Side-chain swaps in a minibinder against a Rhodospirillales PAS domain-containing protein

The target was a PAS domain-containing protein from Rhodospirillales.

Target sequence, possibly a single domain: MAEYKGIERRLVFRLLDYWEKKKNGRKMPALDDIKASELGDDWDWCFLILLGDEGENATFHHVGSLIWPTDRSPLVGKEVSSCAEESLIKQATRFMPRVLELGVPVSIGGECLDGGDKLLYRSTLMPLSSDDEFVDALFGGANCRKVTNK

Starting minibinder: MTYYEIEDLIEDVLEKIKEKYKDDKDVIARAERASFHAENALMQIYQAKGGYKELKNLEVVREIILYNVRKYFKGVDPKILEDVLKEFEGIFNQ

Predicted complex (target, then binder):
Amino acid sequence: MAEYKGIERRLVFRLLDYWEKKKNGRKMPALDDIKASELGDDWDWCFLILLGDEGENATFHHVGSLIWPTDRSPLVGKEVSSCAEESLIKQATRFMPRVLELGVPVSIGGECLDGGDKLLYRSTLMPLSSDDEFVDALFGGANCRKVTNK
Amino acid sequence: MTYYEIEDLIEDVLEKIKEKYKDDKDVIARAERASFHAENALMQIYQAKGGYKELKNLEVVREIILYNVRKYFKGVDPKILEDVLKEFEGIFNQ
Repeated sequence: MAEYKGIERRLVFRLLDYWEKKKNGRKMPALDDIKASELGDDWDWCFLILLGDEGENATFHHVGSLIWPTDRSPLVGKEVSSCAEESLIKQATRFMPRVLELGVPVSIGGECLDGGDKLLYRSTLMPLSSDDEFVDALFGGANCRKVTNK
Repeated sequence: MTYYEIEDLIEDVLEKIKEKYKDDKDVIARAERASFHAENALMQIYQAKGGYKELKNLEVVREIILYNVRKYFKGVDPKILEDVLKEFEGIFNQ
């Protein structure tokens, strides 16, 4: 509250900046370019999705514990379409078709429900490609806070 | 003015409101929501324009901020709404 650093509220821009740097002259980075160690504490607010042919078998490869608490049924290995409708991770992934269509990052924020809590959230979803042509994975992140006067 | 500069100014106003209305949780909650949604809308506009580029015509920025204040202060004492609007309008008085 006393510190207006901006950095804590700016997860989306930190992730976009990271993604931009990792693409290194390409249209987008590859999955192998995304390093948990480089993201540090932000990694717990990140997630990775692997895409099958034409995006039909999108599955979670990583989901940060601050997006999906460890006391819930794990999402890694499961289809993105199977996540609960009232969840932060669902809101952070709902624009996956748009990212696939555009081939560029999409950022969004708003209010959502998650586990009975109403949250204010910000999220981004960014494309990845091993061949710099077809999107074959997605890199995303989201953070949130509970609504005051809930 | 970049997105980061506008965000910092909005958060400065939010802090002033939280101090002024420290005993009124409803006003604080409304100010937090107004600020957050204004920032989200502005983030999308700046992302569309490259994220780091300055905007010189700030009328759209002003309108987005004041729209969200009016939205989340709907039904609040008109004197409080007027005071909060004045604080946020202060961002654009140079």

Nothing was measured in the laboratory; all structures and effects on binding were computed predictions.

The first candidate, p.Asn40Gln + p.Tyr46Val, was predicted to bind far better than the start and became the incumbent. In binder helix 2, Gln40 kept the asparagine's contact with target Gly109 and hydrogen bond to target Arg122. Val46 grazed target Phe13, whereas the tyrosine had no stable partner. Binder Glu11 also gained a salt bridge to target Arg145. Neither swap could be credited alone.

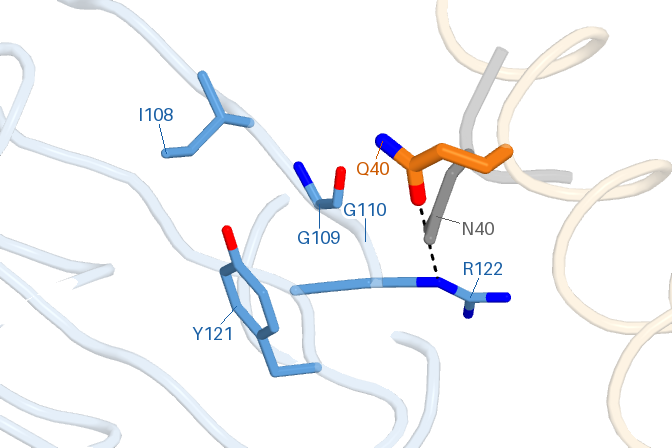
The p.Asn40Gln swap near target Gly109 and Arg122, with the old side chain gray, the new one orange and target residues blue. Throughout, dashed lines are the polar contacts of just the one model drawn; the text counts only contacts that most of the models share.

With p.Tyr4Asp + p.Glu32Gln, the modelled interaction was essentially unchanged, and the incumbent stayed. In binder helix 1, Asp4 gave up the tyrosine's contact with target Phe13 but formed a salt bridge to target Arg10, possibly an even trade. Binder Gln32 preserved the hydrogen bonding to target Thr148, which needs no charge.

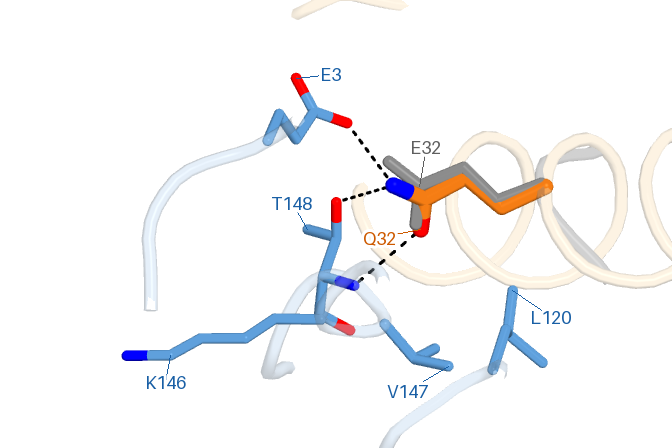
The p.Glu32Gln swap beside target Val147 and Thr148.

The candidate p.Glu7Arg + p.Asp12His was predicted to bind far worse. In helix 1, Glu7 had formed salt bridges with target Arg9, Arg10 and Arg122, and binder Asp12 with target Lys5. The candidate could not be placed reliably, but an arginine facing that positive cluster would probably be repelled.

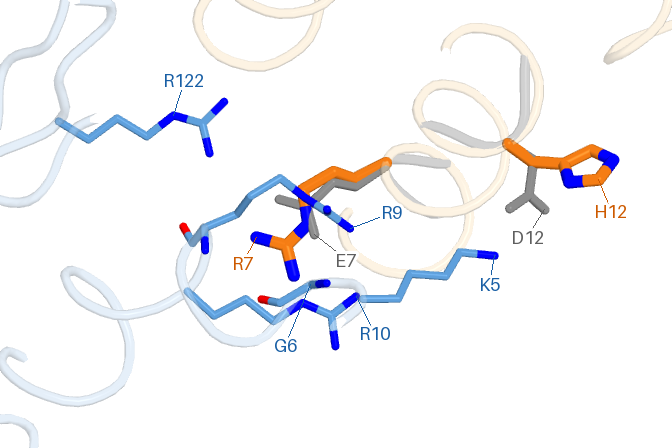
The p.Glu7Arg + p.Asp12His candidate laid onto the incumbent's pose, near target Lys5, Arg9, Arg10 and Arg122.

The modelled interaction also became much weaker with p.Asp12Trp + p.Glu39Asp. Binder Trp12 lost the salt bridge to target Lys5 and found no lasting replacement. In helix 2, the shorter Asp39 still paired with target Arg122 but exchanged target Arg145 for Arg9. Either change could have caused the decline.

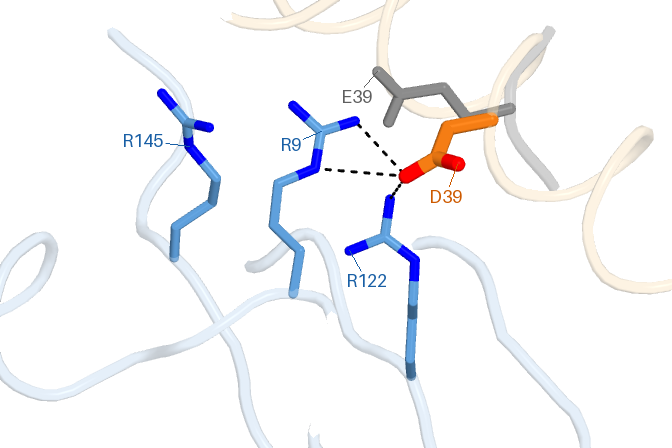
The p.Glu39Asp swap among target Arg9, Arg122 and Arg145.

Predicted binding held level with p.Ala29Ser, which was not kept. The helix 2 alanine had rested against target Thr148, while the similarly small serine only brushed target Val147, Thr148 and Lys150.

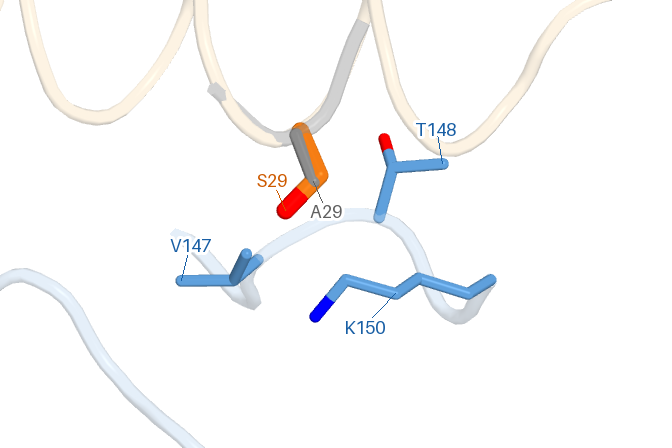
The p.Ala29Ser swap near target Val147, Thr148 and Lys150.

For p.Glu7Ala + p.Asp8Asn, predicted binding was far worse. Binder Ala7 lost the salt bridges to target Arg9, Arg10 and Arg122. Binder Asp8 had paired with target Arg9 and Arg10, but asparagine merely skimmed the latter. Since no positive charge was added, removing these acids appeared costly in itself.

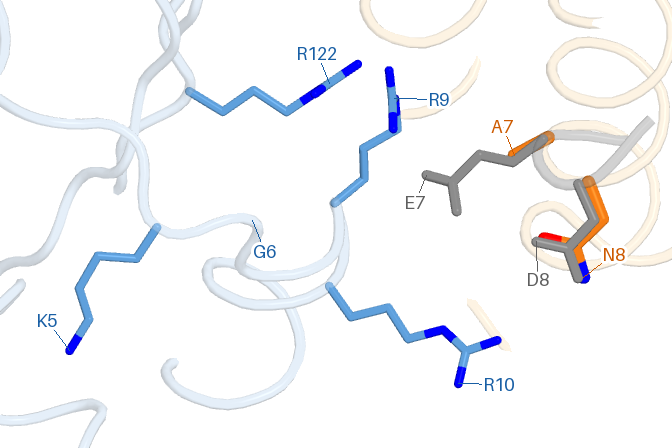
The p.Glu7Ala + p.Asp8Asn swaps facing target Arg9, Arg10 and Arg122.

Introducing p.Arg33Trp + p.Gln47Met made the modelled interaction much weaker. In helix 2, Arg33 had formed a salt bridge with target Glu111, and binder Gln47 had lightly touched target Phe13. No dependable pose emerged, so the replacement of a charged partner by a bulky ring remained only a possible cause.

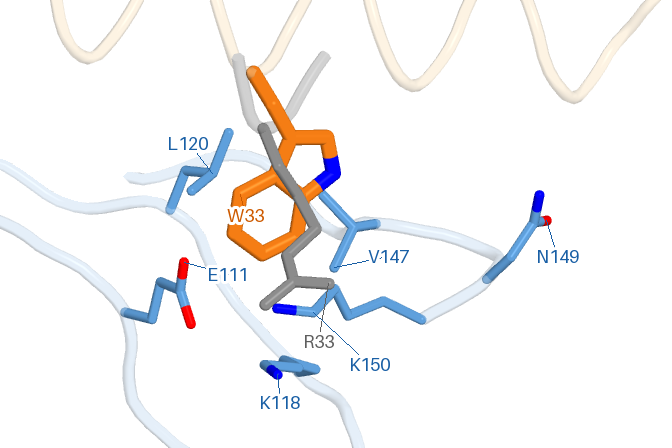
The p.Arg33Trp swap near target Glu111, Lys118 and Val147.

The pair p.Glu11Ile + p.Arg33Lys was predicted to bind far worse. Binder Ile11 lay against target Lys5 and Arg9 but could not reproduce the glutamate's salt bridges to target Arg9 and Arg145. Binder Glu7 and Asp8 also lost their bridges to target Arg9. Because binder Lys33 still paired with target Glu111, the lost acid seemed the likelier cause, although it was not isolated.

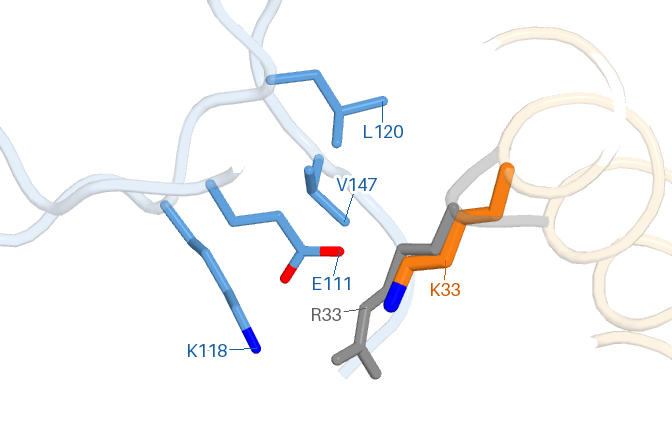
The p.Arg33Lys swap beside target Glu111, Lys118 and Val147.

With p.Gln47Leu, the modelled interaction grew stronger, and this candidate became the incumbent. Where the helix 2 glutamine had hardly reached target Phe13, leucine settled against it, plausibly because a nonpolar side chain suits an aromatic ring. Nearby, binder Met43 gained contact with target Val12, binder Val46 engaged target Phe13, and binder Gln44 hydrogen-bonded to the backbone of target Ser107.

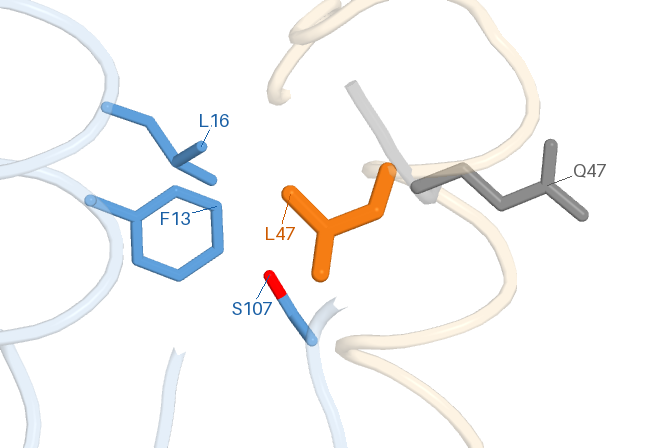
The p.Gln47Leu swap near target Phe13, Leu16 and Ser107.

The candidate p.Glu11Gln + p.Leu14Asp + p.Met43Phe was predicted to bind worse. Binder Gln11 hydrogen-bonded to target Arg9 but lost the salt bridge to target Arg145, and binder Asp14 lost the leucine's faint contact with that same arginine. Binder Phe43 retained the methionine's contacts with target Val12 and Phe13, though not Arg122. The effects could not be separated.

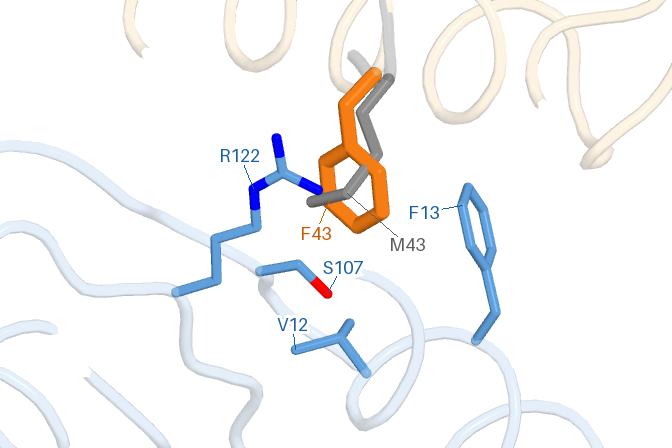
The p.Met43Phe swap among target Val12, Phe13 and Arg122.

On this incumbent, p.Ala29Ser left predicted binding about the same and was set aside. The serine hydrogen-bonded to the backbone of target Thr148, which alanine had only grazed, while binder Lys53 lost its contacts with target Phe13 and Asp17.

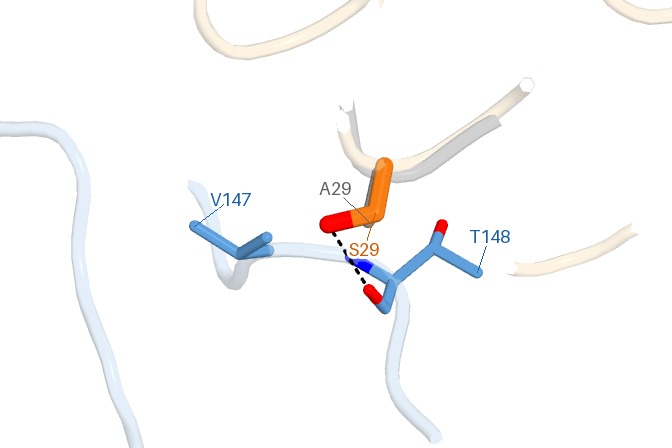
The p.Ala29Ser swap beside target Val147 and Thr148.

The swap p.Asp26Gln made no appreciable difference to the modelled interaction and was not retained. Contact between this helix 2 position and target Lys150 became marginal, suggesting that it had contributed little.

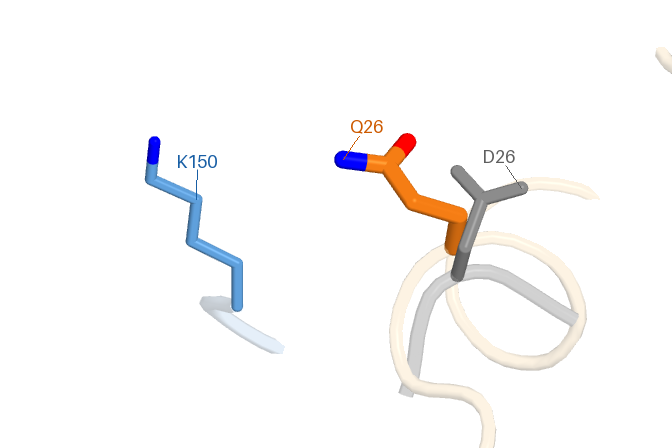
The p.Asp26Gln swap next to target Lys150.

Binding was predicted to be far worse with p.Phe36Val. The helix 2 phenylalanine had spread across target Gly110, Leu120, Tyr121 and Arg122, of which valine reached only Leu120. The small, branched side chain presumably could not cover this strand surface as the broad ring had.

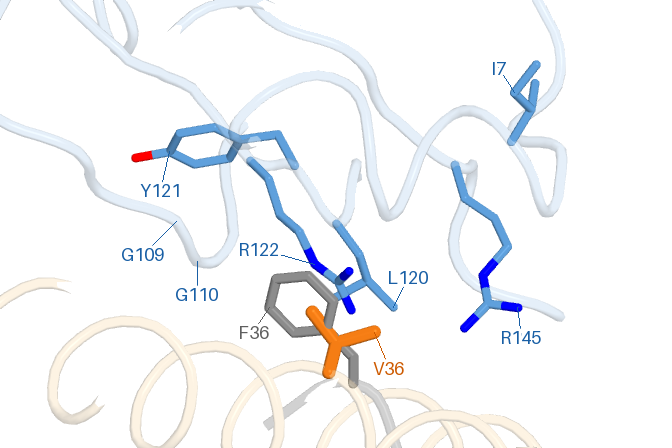
The p.Phe36Val swap over target Gly110, Leu120, Tyr121 and Arg122.

After p.Lys25Leu, the modelled interaction was about as strong as before, and the incumbent stood. Both side chains lay along target loop residues Thr148, Asn149 and Lys150, so this helix 2 contact apparently did not depend on charge.

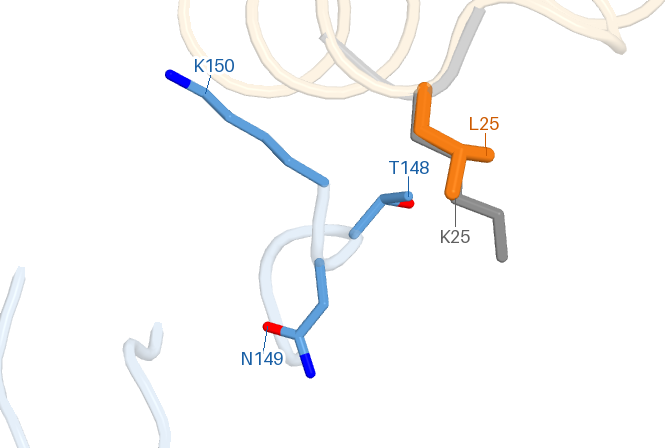
The p.Lys25Leu swap alongside target Thr148, Asn149 and Lys150.

The combination p.Glu7Arg + p.Asp26Thr + p.Leu47Gly was predicted to bind far worse. It reversed the charge facing target Arg9, Arg10 and Arg122, altered the neighbour of target Lys150, and removed a side chain from against target Phe13. Repulsion and lost packing were plausible causes, but there was no trustworthy pose to inspect.

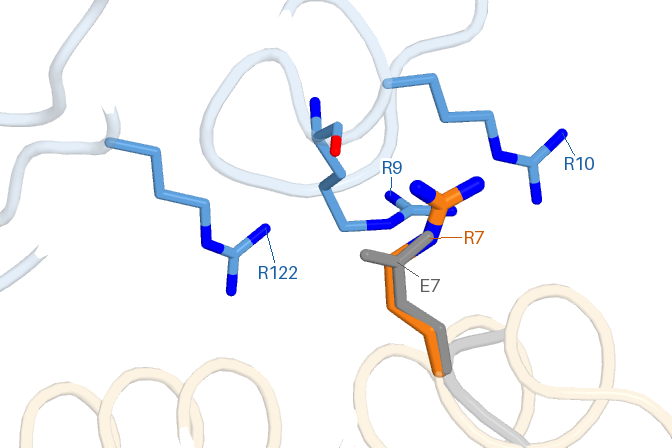
The p.Glu7Arg swap laid onto the incumbent's pose, near target Arg9, Arg10 and Arg122.

The combination p.Ala29Ser + p.Val60His + p.Ile65Val was predicted to bind better and became the incumbent. Binder Ser29, like alanine, only brushed target Val147 and Thr148, and positions 60 and 65 in helix 3 had no persistent target contact before or after. The contacts did not explain the gain. Serine alone had been neutral, which suggested a role for helix 3 or for the swaps acting together.

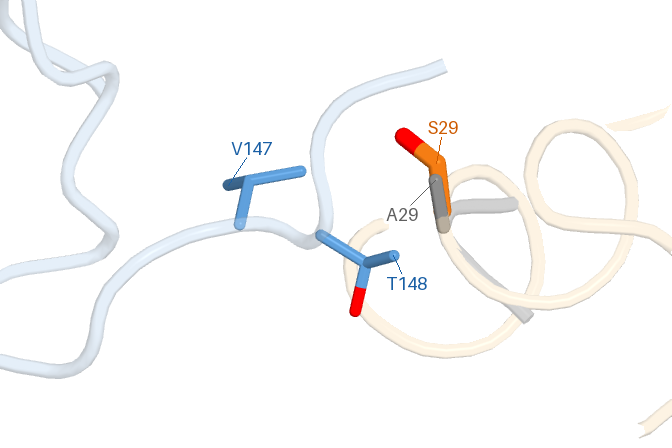
The p.Ala29Ser swap with target Val147 and Thr148.

With p.Asp8Ser, the modelled interaction became weaker. The helix 1 aspartate had formed salt bridges with target Arg9 and Arg10, whereas serine held no stable contact. This isolated swap supported a preference for negative charge at position 8.

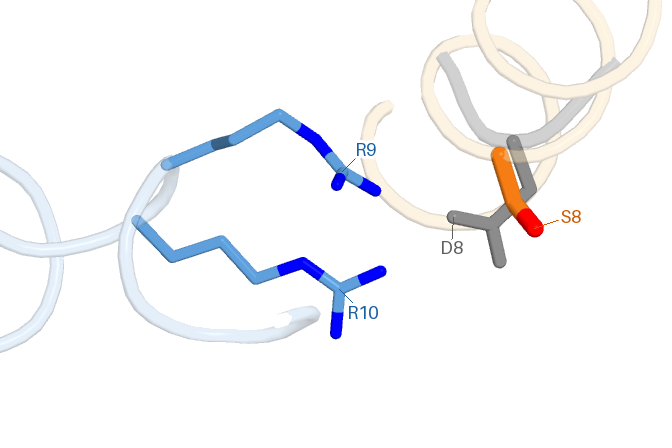
The p.Asp8Ser swap facing target Arg9 and Arg10.

The best design overall carried p.Ala29Ser + p.Asn40Gln + p.Tyr46Val + p.Gln47Leu + p.Val60His + p.Ile65Val and was predicted to bind far better than the start, with a confidently modelled interface.

Final minibinder: MTYYEIEDLIEDVLEKIKEKYKDDKDVISRAERASFHAEQALMQIVLAKGGYKELKNLEHVREIVLYNVRKYFKGVDPKILEDVLKEFEGIFNQ

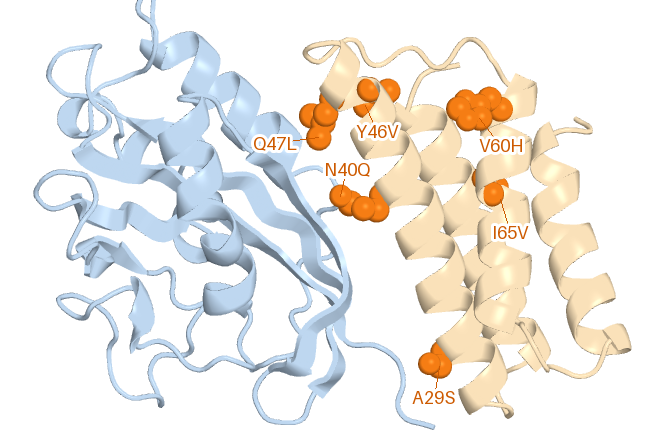
The whole final complex, with the target pale blue, the binder pale orange and side chains that differ from the start as orange spheres.

The predictions favored acidic side chains at binder positions 7, 8, 11 and 39, facing target Arg9, Arg10, Arg122 and Arg145, although only position 8 was tested alone. They also favored a broad aromatic ring at 36 over the target's strands, and leucine at 47 against target Phe13, flanked by the binder's nonpolar Met43 and Val46. Supporting contacts came from a positive residue at 33 opposite target Glu111, and from hydrogen-bonding residues at 32 and 40 opposite target Thr148 and Arg122. Binder positions 25, 26 and 29 tolerated the swaps tried. The predictions argued against neutralizing or reversing the helix 1 acids at the interface and against shrinking binder Phe36.